Mutation by mutation: a minibinder for the IS204/IS1001/IS1096/IS1165 transposase zinc-finger domain protein

The target is the Transposase IS204/IS1001/IS1096/IS1165 zinc-finger domain-containing protein from Ferrimicrobium acidiphilum.

Target sequence: MRATSLVKQMLGLRSVTVIEVLVRPHELLIKLRLTRSRLVCPKCSYATRACYDTRTLDSRWRHLDIGTHQTWLSCQLRRLRCPTHGVITEAVPFARPVGESRFTRDFEHLVAWGCAKMTVPNDSDHA

Starting minibinder, the first incumbent: MSPEEFVKLEKEYLKELKKIKDVKEFVSLADDMLEQMYKKLKAKGKSDREIMAILLDFMREVDENLEEIKKENQ

Predicted starting complex, target first:
Amino acid sequence: MRATSLVKQMLGLRSVTVIEVLVRPHELLIKLRLTRSRLVCPKCSYATRACYDTRTLDSRWRHLDIGTHQTWLSCQLRRLRCPTHGVITEAVPFARPVGESRFTRDFEHLVAWGCAKMTVPNDSDHA
Amino acid sequence: MSPEEFVKLEKEYLKELKKIKDVKEFVSLADDMLEQMYKKLKAKGKSDREIMAILLDFMREVDENLEEIKKENQ
Repeated sequence: MRATSLVKQMLGLRSVTVIEVLVRPHELLIKLRLTRSRLVCPKCSYATRACYDTRTLDSRWRHLDIGTHQTWLSCQLRRLRCPTHGVITEAVPFARPVGESRFTRDFEHLVAWGCAKMTVPNDSDHA
Repeated sequence: MSPEEFVKLEKEYLKELKKIKDVKEFVSLADDMLEQMYKKLKAKGKSDREIMAILLDFMREVDENLEEIKKENQ
């Protein structure tokens, strides 16, 4: 769908191809593919075209909200064999390594600004 | 174009889309309509994020109608 290029532009996404857009009442689901063919190790800069395998399930990240809709990005990722770090899931350009955060860097930046402007509750001192 | 005129345009586009039963024709027309609406809103000085928020209901309706067409073709 040509609108996928327009959606990519309007959401400020880079280095990805939008494959599918699904709009639900309170949710915007964006299926992506990485534009680059090389797999990049998330712990270093090693890159290869050699795919070890493809993960069966998509990885998902919360992106910036649009109106009243929560925006979720979904992408099927591959694994590579890094000489230093072994078999590992490839890095993505818009988020921290898989497993470290379920939020895009843009979302994390938004939250960091919100926290800097508010008093963070410290009543979690329990047990 | 006023907000009322834009809403009217959006409704007319949805009416036209509901007449299409071929998946490729539906997608092609919906894409053209989205681009036209984007251009009109951009010309009014709206930001890309504002435009995305304004067009979400249209995109939802498009997605729902497309799924119905796919079910009928099964």

Every structure and every binding outcome below was computed from models of the two proteins together; none was measured.

1. Against the target, the L56->R variant was predicted to perform worse than the incumbent. L56 sits on helix 3 of the binder, where it had packed against the target's L28, I66 and H69. The model found no reliable placement for the mutated binder, so R56 has no contacts to describe. The likely trouble is that arginine put a charge where leucine had been resting on greasy side chains. The starting design remained the incumbent.

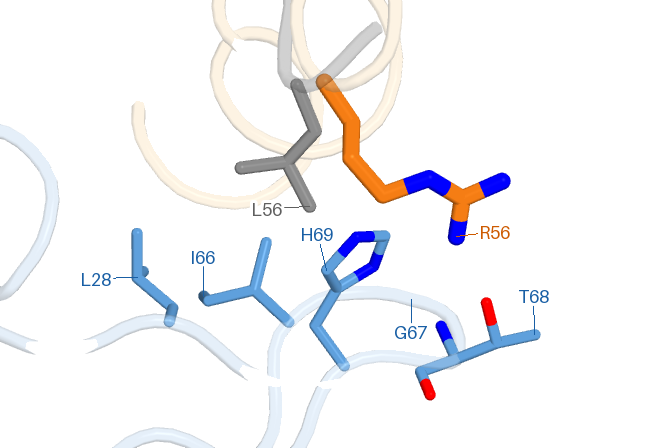
L56->R, with the old side chain in gray, the new one in orange and the target's L28, I66 and H69 among the residues in blue. In every panel, a dashed line is a polar contact in that particular model; the text goes by what most predictions agree on, which may be fewer bonds.

2. Once R60->V and D63->W were introduced together, the binder became, by prediction, a weaker one. Both positions lie toward the end of helix 3. R60 had packed on the target's V23, while D63 only grazed V21, L22 and V23. No dependable pose emerged for the variant. On paper, two greasier side chains should suit a row of greasy target residues, so the old contacts do not explain the loss, and the pair cannot be split into a guilty and an innocent half. The starting design was kept.

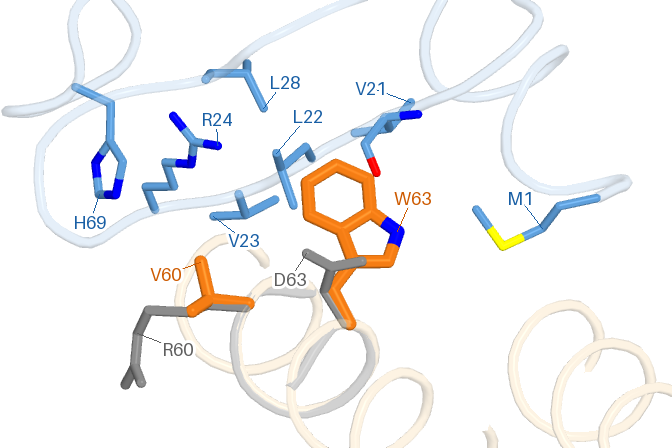
R60->V and D63->W beside the target's V21, L22 and V23.

3. Variant D31->V, Y38->I behaved in the predictions as a compromised binder. Both residues are on helix 2. The side chain of D31 had hydrogen-bonded to the backbone of the target's A3 and packed on R2; Y38 had hydrogen-bonded to Q9 and packed on L6 and M10. The modelled pose of the variant was too uncertain to read. Valine and isoleucine have no side-chain group that can hydrogen-bond, which probably cost the binder both of those links, though the two mutations were never separated. The incumbent was unchanged.

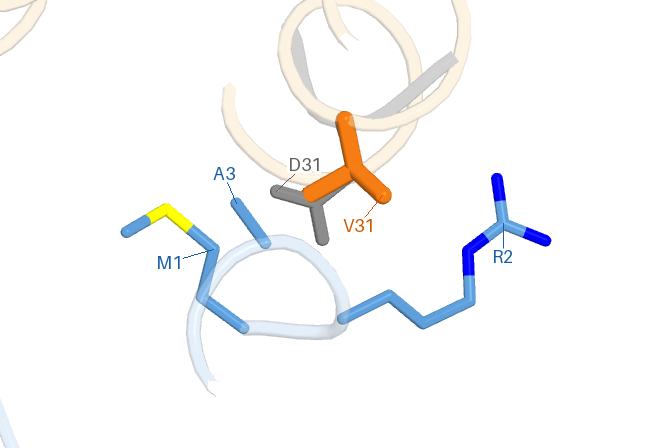
D31->V near the target's M1, R2 and A3.

4. According to the predictions, R60->A with N65->R boosted binding by a large margin, and this variant became the incumbent. A60 still packed on the target's V23, and position 65, also on helix 3, had no steady target contact before or after. The visible changes were elsewhere: the backbone of D31 now hydrogen-bonded to the backbone of the target's M1, and L34 and Y38 packed on M1, while Y38 and I51 let go of M10. The gain came with a shift toward the start of the target chain, but the contacts do not show how these two mutations caused it.

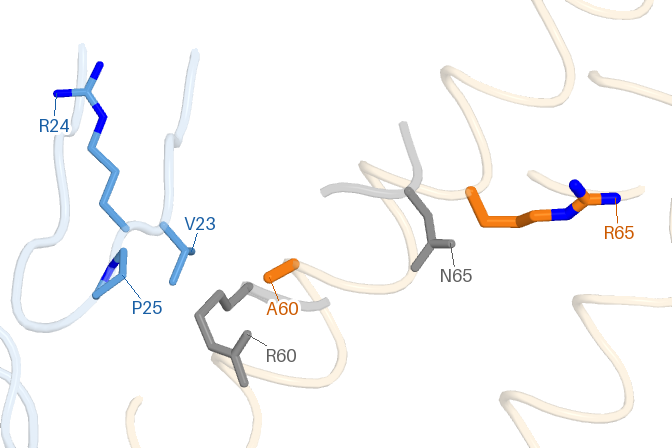
R60->A and N65->R, with the target's V23, R24 and P25.

5. The D31->E, R49->K variant's predicted affinity for the target decreased sharply. In the incumbent, D31 held M1 through its backbone and packed on M1 and R2. R49, on helix 3, packed on the target's M10 and L64, and its side chain hydrogen-bonded to the backbone of D65. No trustworthy pose came out for the variant. Both mutations preserve charge, so charge alone seems not to be enough here; the size and shape of the side chains may matter too. The R60->A, N65->R design stayed in place.

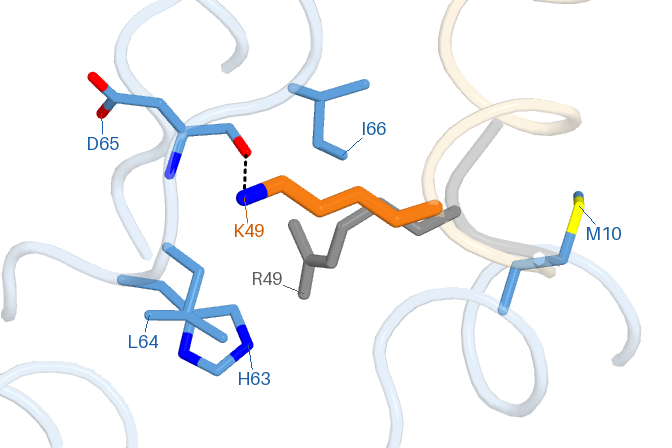
R49->K at the target's M10, L64 and D65.

6. Mutations: A60->T and D63->F. Predicted effect on the binder's hold on the target: much looser. T60 kept its packing on V23, and F63 gained plenty, settling on the target's A3, T4 and V21 where D63 had merely brushed V21. Yet the M1 contacts of D31, L34 and Y38 disappeared. In their place, the side chain of D31 bonded to the backbone of A3, and Y38 and I51 returned to M10. Perhaps the bulky phenylalanine was accommodated only by shifting the rest of the interface. Extra contact at one position did not amount to a better binder, and the incumbent held.

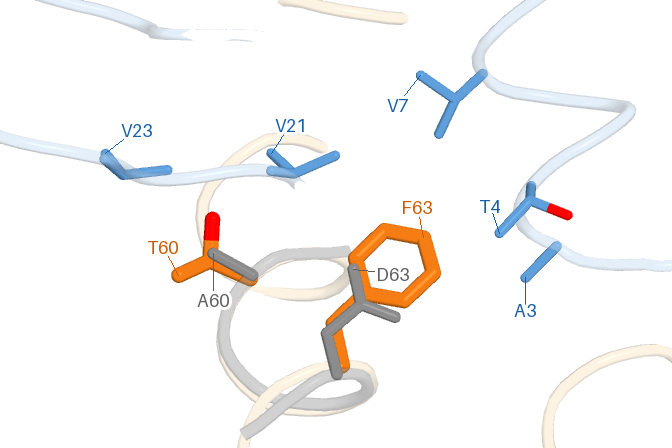
D63->F and A60->T around the target's A3, T4, V21 and V23.

7. Against the target, the L34->F, R49->Q variant was predicted to perform far worse than the incumbent. L34, on helix 2, had packed on the target's M1 and A3; R49 had its packing on M10 and L64 and its bond to the backbone of D65. The variant's pose could not be trusted. Glutamine can still hydrogen-bond but is shorter than arginine and uncharged, while phenylalanine is bulkier than leucine; either change could be to blame. The incumbent carried on.

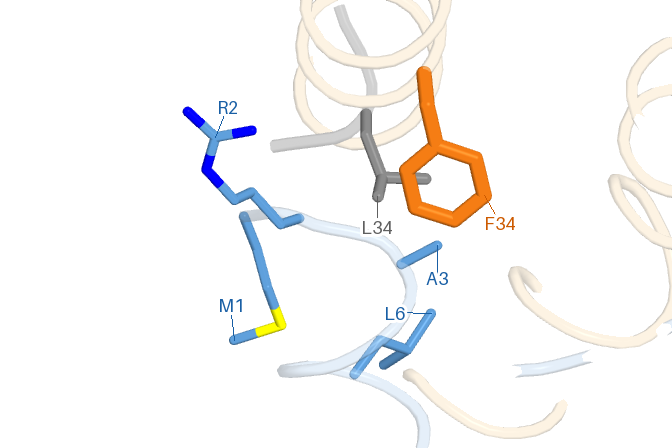
L34->F near the target's M1, A3 and L6.

8. Once D31->E and R49->N were introduced, the binder became a much weaker one, as modelled. The contacts at stake were those of D31 with M1 and R2, and those of R49 with M10, L64 and the D65 backbone. Again the model offered no firm pose. Asparagine is much shorter than arginine and has no charge, so it probably could not replace R49's reach. Still, D31->E was present as well, so the blame stays shared. The incumbent was retained.

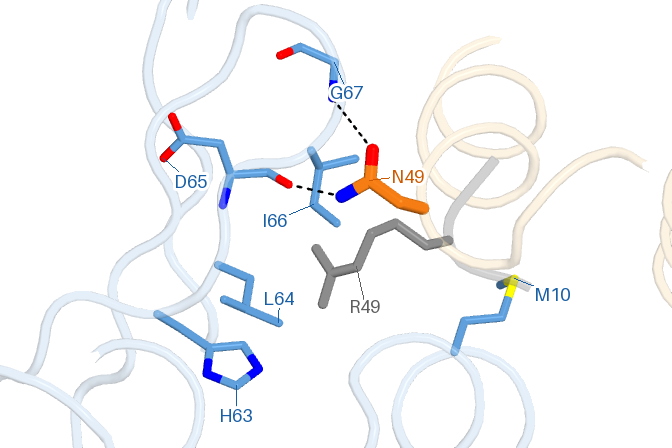
R49->N by the target's M10, L64 and D65.

9. Variant D48->N behaved as a badly compromised binder in the predictions. This was a single mutation, so the result belongs to position 48 alone. D48, on helix 3, had packed on the target's M10; N48 had no reliably modelled contacts. Asparagine is almost the same size as aspartate but lacks its negative charge, which suggests that the charge matters. What it acts on is unclear, since the listed contact is only packing on a methionine. The incumbent did not change.

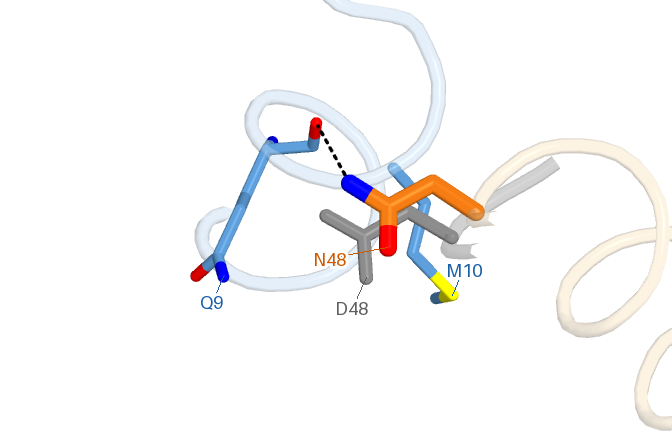
D48->N beside the target's Q9 and M10.

10. By prediction, L34->F with Y38->H severely compromised binding. L34 had rested on the target's M1 and A3, and Y38 had packed on M1 and L6 while hydrogen-bonding to Q9. The mutated complex gave no clear pose. Histidine has a smaller, more polar ring than tyrosine, so it may have served the greasy part of that contact poorly. L34->F had now appeared in two failed pairs, but never by itself. The incumbent survived.

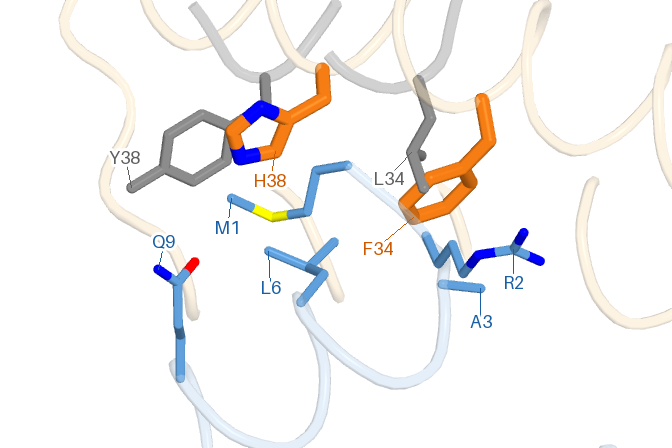
L34->F and Y38->H with the target's M1, A3, L6 and Q9.

11. The E35->R, A53->I variant's predicted affinity for the target fell steeply. E35, on helix 2, had packed on the target's M1; A53, on helix 3, had packed on I66. Where the new side chains would go could not be modelled with confidence. One mutation reversed a charge and the other swapped a small side chain for a bulky one, and either might have upset a close fit. The incumbent went forward as it was.

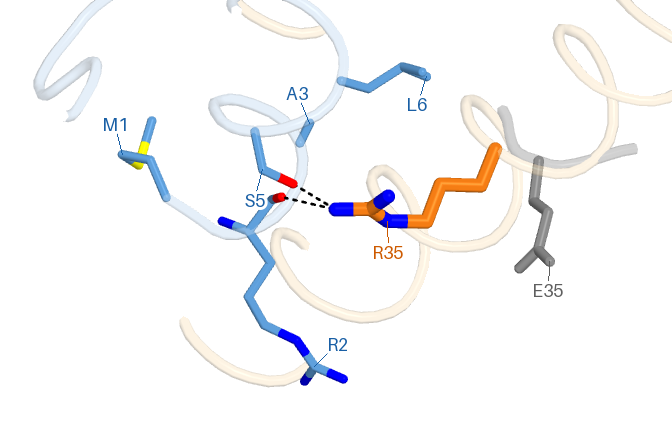
E35->R near the target's M1, R2 and A3.

12. Mutations: D48->S and R49->N. Predicted effect on the binder's hold on the target: far looser. The pair removed D48's packing on M10 and put at risk R49's packing on M10 and L64 and its bond to the D65 backbone. No pose was solid enough to show what replaced them. Both new side chains are smaller and uncharged, which fits the earlier failure of D48->N alone, although this pair cannot say how much each contributed. The incumbent stood.

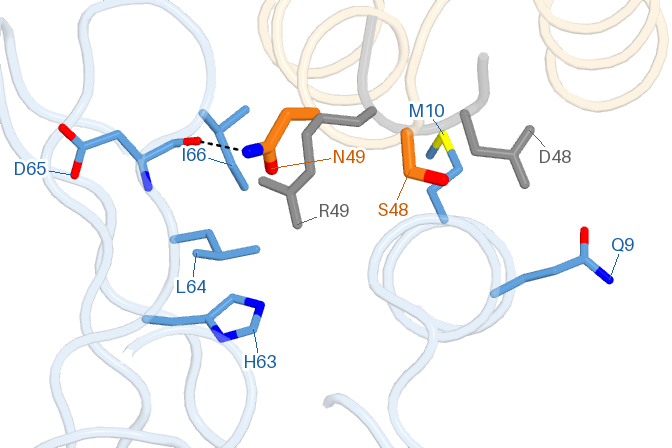
R49->N and D48->S facing the target's M10, L64 and D65.

13. Against the target, the A60->R variant was predicted to perform far worse than the incumbent. This mutation restored the starting residue at position 60 while keeping R65. Like A60, R60 packed on V23, so the local contact does not explain the loss. Farther away, D31 lost its backbone bond to M1 and its packing there, L34 also left M1, and Y38 and I51 moved onto M10. The comparison shows that, with D63 and R65 in place, alanine at 60 was strongly favored over arginine.

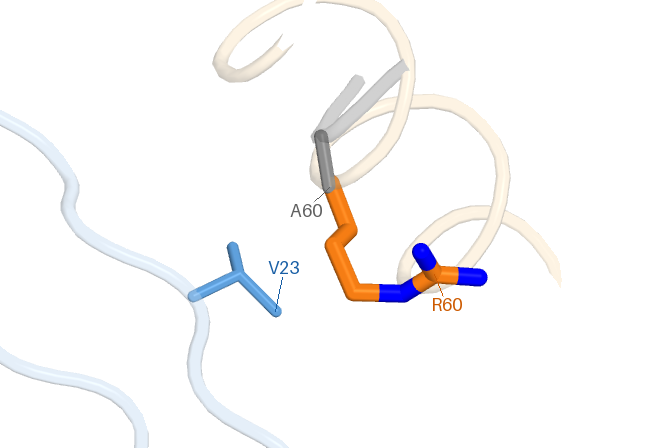
A60->R against the target's V23.

14. Once A60->R and D63->Q were introduced together, the binder became, by prediction, a tighter one, and the incumbent changed. The M1 contacts of D31 and L34 were lost again; the side chain of D31 bonded to the backbone of A3 instead, L34 packed on L6 and Y38 on M10. The new feature was Q63, which packed on the target's L22 and hydrogen-bonded through its side chain to the backbone of V23. Since A60->R alone had been so harmful, D63->Q must account for the recovery in this setting. Probably the uncharged amide suits a strand's backbone better than aspartate, which had only touched V21 lightly.

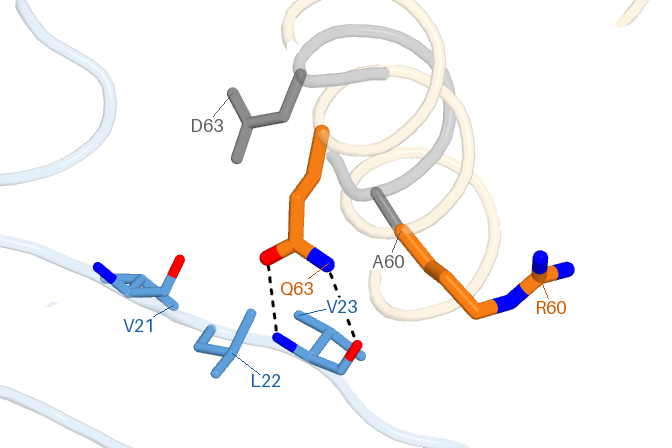
D63->Q and A60->R along the target's V21, L22 and V23.

15. Variant Q63->N behaved as a compromised binder in the predictions. N63 still hydrogen-bonded through its side chain, but to the backbone of the target's V21 instead of V23, and the packing on L22 was gone. Asparagine carries the same amide on a shorter side chain, so the likely lesson is one of reach. The incumbent kept Q63.

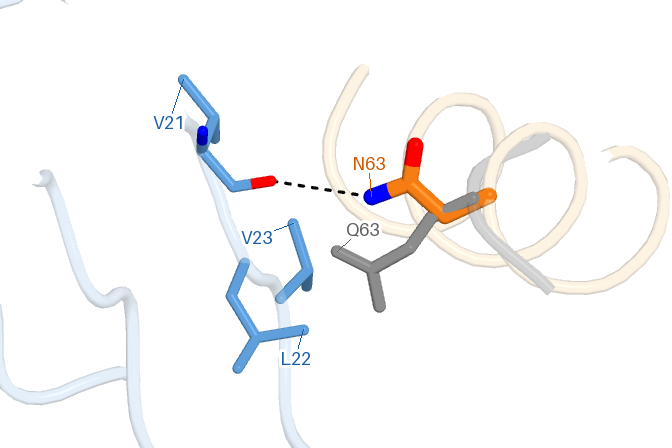
Q63->N next to the target's V21, L22 and V23.

16. In the predictions, E35->M together with M52->Q compromised binding heavily. The side chain of E35 had hydrogen-bonded to the backbone of the target's M1 and packed on that residue. M52, on helix 3, had packed on V7, M10, L28 and I66. The variant's pose was not dependable. Glutamine is about as long as methionine but polar, a poor match for four greasy neighbors, while methionine at 35 cannot make glutamate's hydrogen bond. Both losses are plausible causes, and the incumbent was left alone.

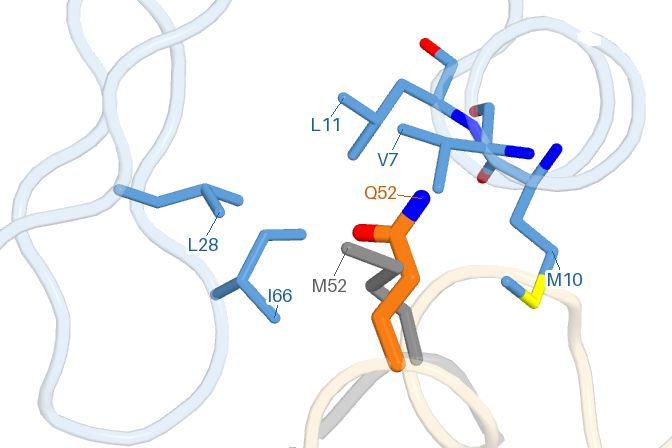
M52->Q among the target's V7, M10, L28 and I66.

17. The V27->T variant's predicted affinity for the target increased, making it the new incumbent. Position 27, on helix 2, had no steady target contact in either version, so the benefit was indirect. The backbone of D31 regained its bond to the backbone of M1, and D31 and L34 packed on M1 again. In exchange, D31 gave up its side-chain bond to A3, L34 left L6 and Y38 left M10. How a threonine that does not touch the target favored this arrangement is not evident from the contacts.

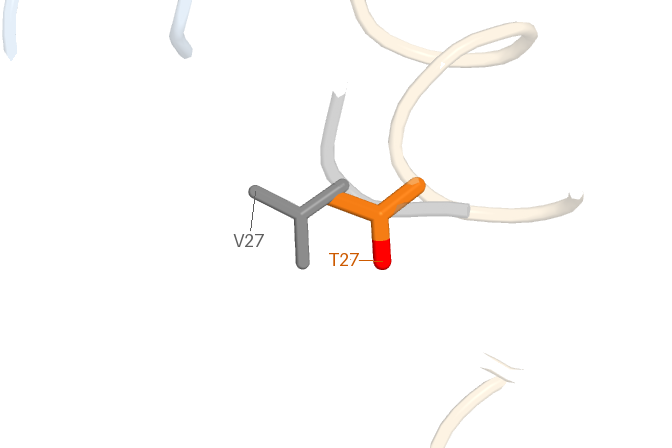
V27->T, with no target residue close enough to be drawn.

18. Mutations: D48->F and Q63->S. Predicted effect on the binder's hold on the target: far looser. D48 had packed on M10; the side chain of Q63 had bonded to the backbone of both V21 and V23 while packing on L22 and V23. No reliable pose was available for the variant. Serine is probably too short to do glutamine's work, and phenylalanine lacks the charge of aspartate, but the pair leaves their shares unknown. The incumbent stayed.

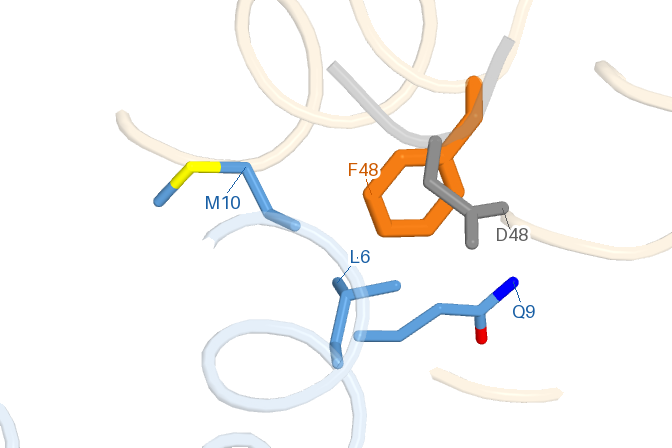
D48->F by the target's L6, Q9 and M10.

The best design overall was therefore the V27->T variant. It differs from the starting binder by V27->T, D63->Q and N65->R, since position 60 went to alanine and back to arginine. It was predicted to bind far better than the start, with a confidently modelled interface.

Final design: MSPEEFVKLEKEYLKELKKIKDVKEFTSLADDMLEQMYKKLKAKGKSDREIMAILLDFMREVQERLEEIKKENQ

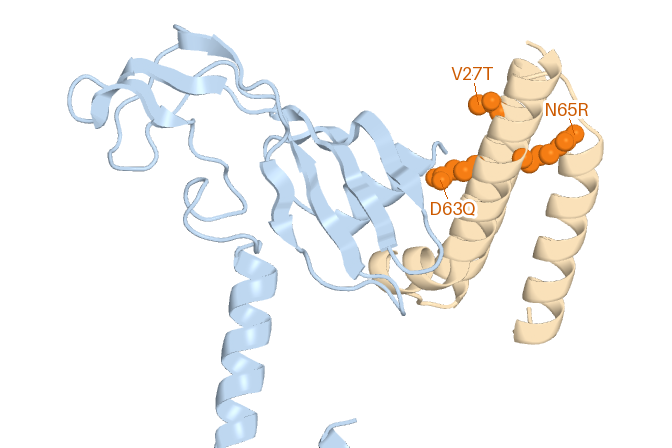
The final complex, with the target in pale blue, the binder in pale orange and the side chains that differ from the start as orange spheres.

What this target wants, as far as the predictions go, is a binder with two helices doing different jobs. Helix 3 supplies the greasy core: M52 covers the target's L6, V7, M10, L28 and I66, and L56 covers V23, L28, I66 and H69. The predictions favor keeping both greasy, with a charge at 56 clearly disfavored and a polar residue at 52 suspect. A53 sits on I66, where a small side chain appears safest. M59, on A3 and V23, was never tested.

Around that core, polar side chains need a precise fit. D48 should stay aspartate: asparagine failed alone, and serine and phenylalanine failed in pairs. R49 should stay arginine, since lysine, glutamine and asparagine all failed, though always with a companion mutation. At 63, glutamine is favored for its reach to the backbone of V21 and V23; asparagine was worse alone, and phenylalanine, tryptophan and serine fared badly in pairs.

On helix 2, D31, L34, E35 and Y38 gather around the target's M1, A3, L6 and Q9. Every replacement tried at these positions lost, but only in pairs, so keeping them is prudent rather than proven. Position 60 depends on its surroundings: alanine was better beside D63, while arginine worked beside Q63. The help from T27 came without target contact, and the share owed to R65 was never isolated. The broadest caution is to avoid judging a mutation by added contact alone, because the larger footprint of F63 came with a much weaker predicted binder.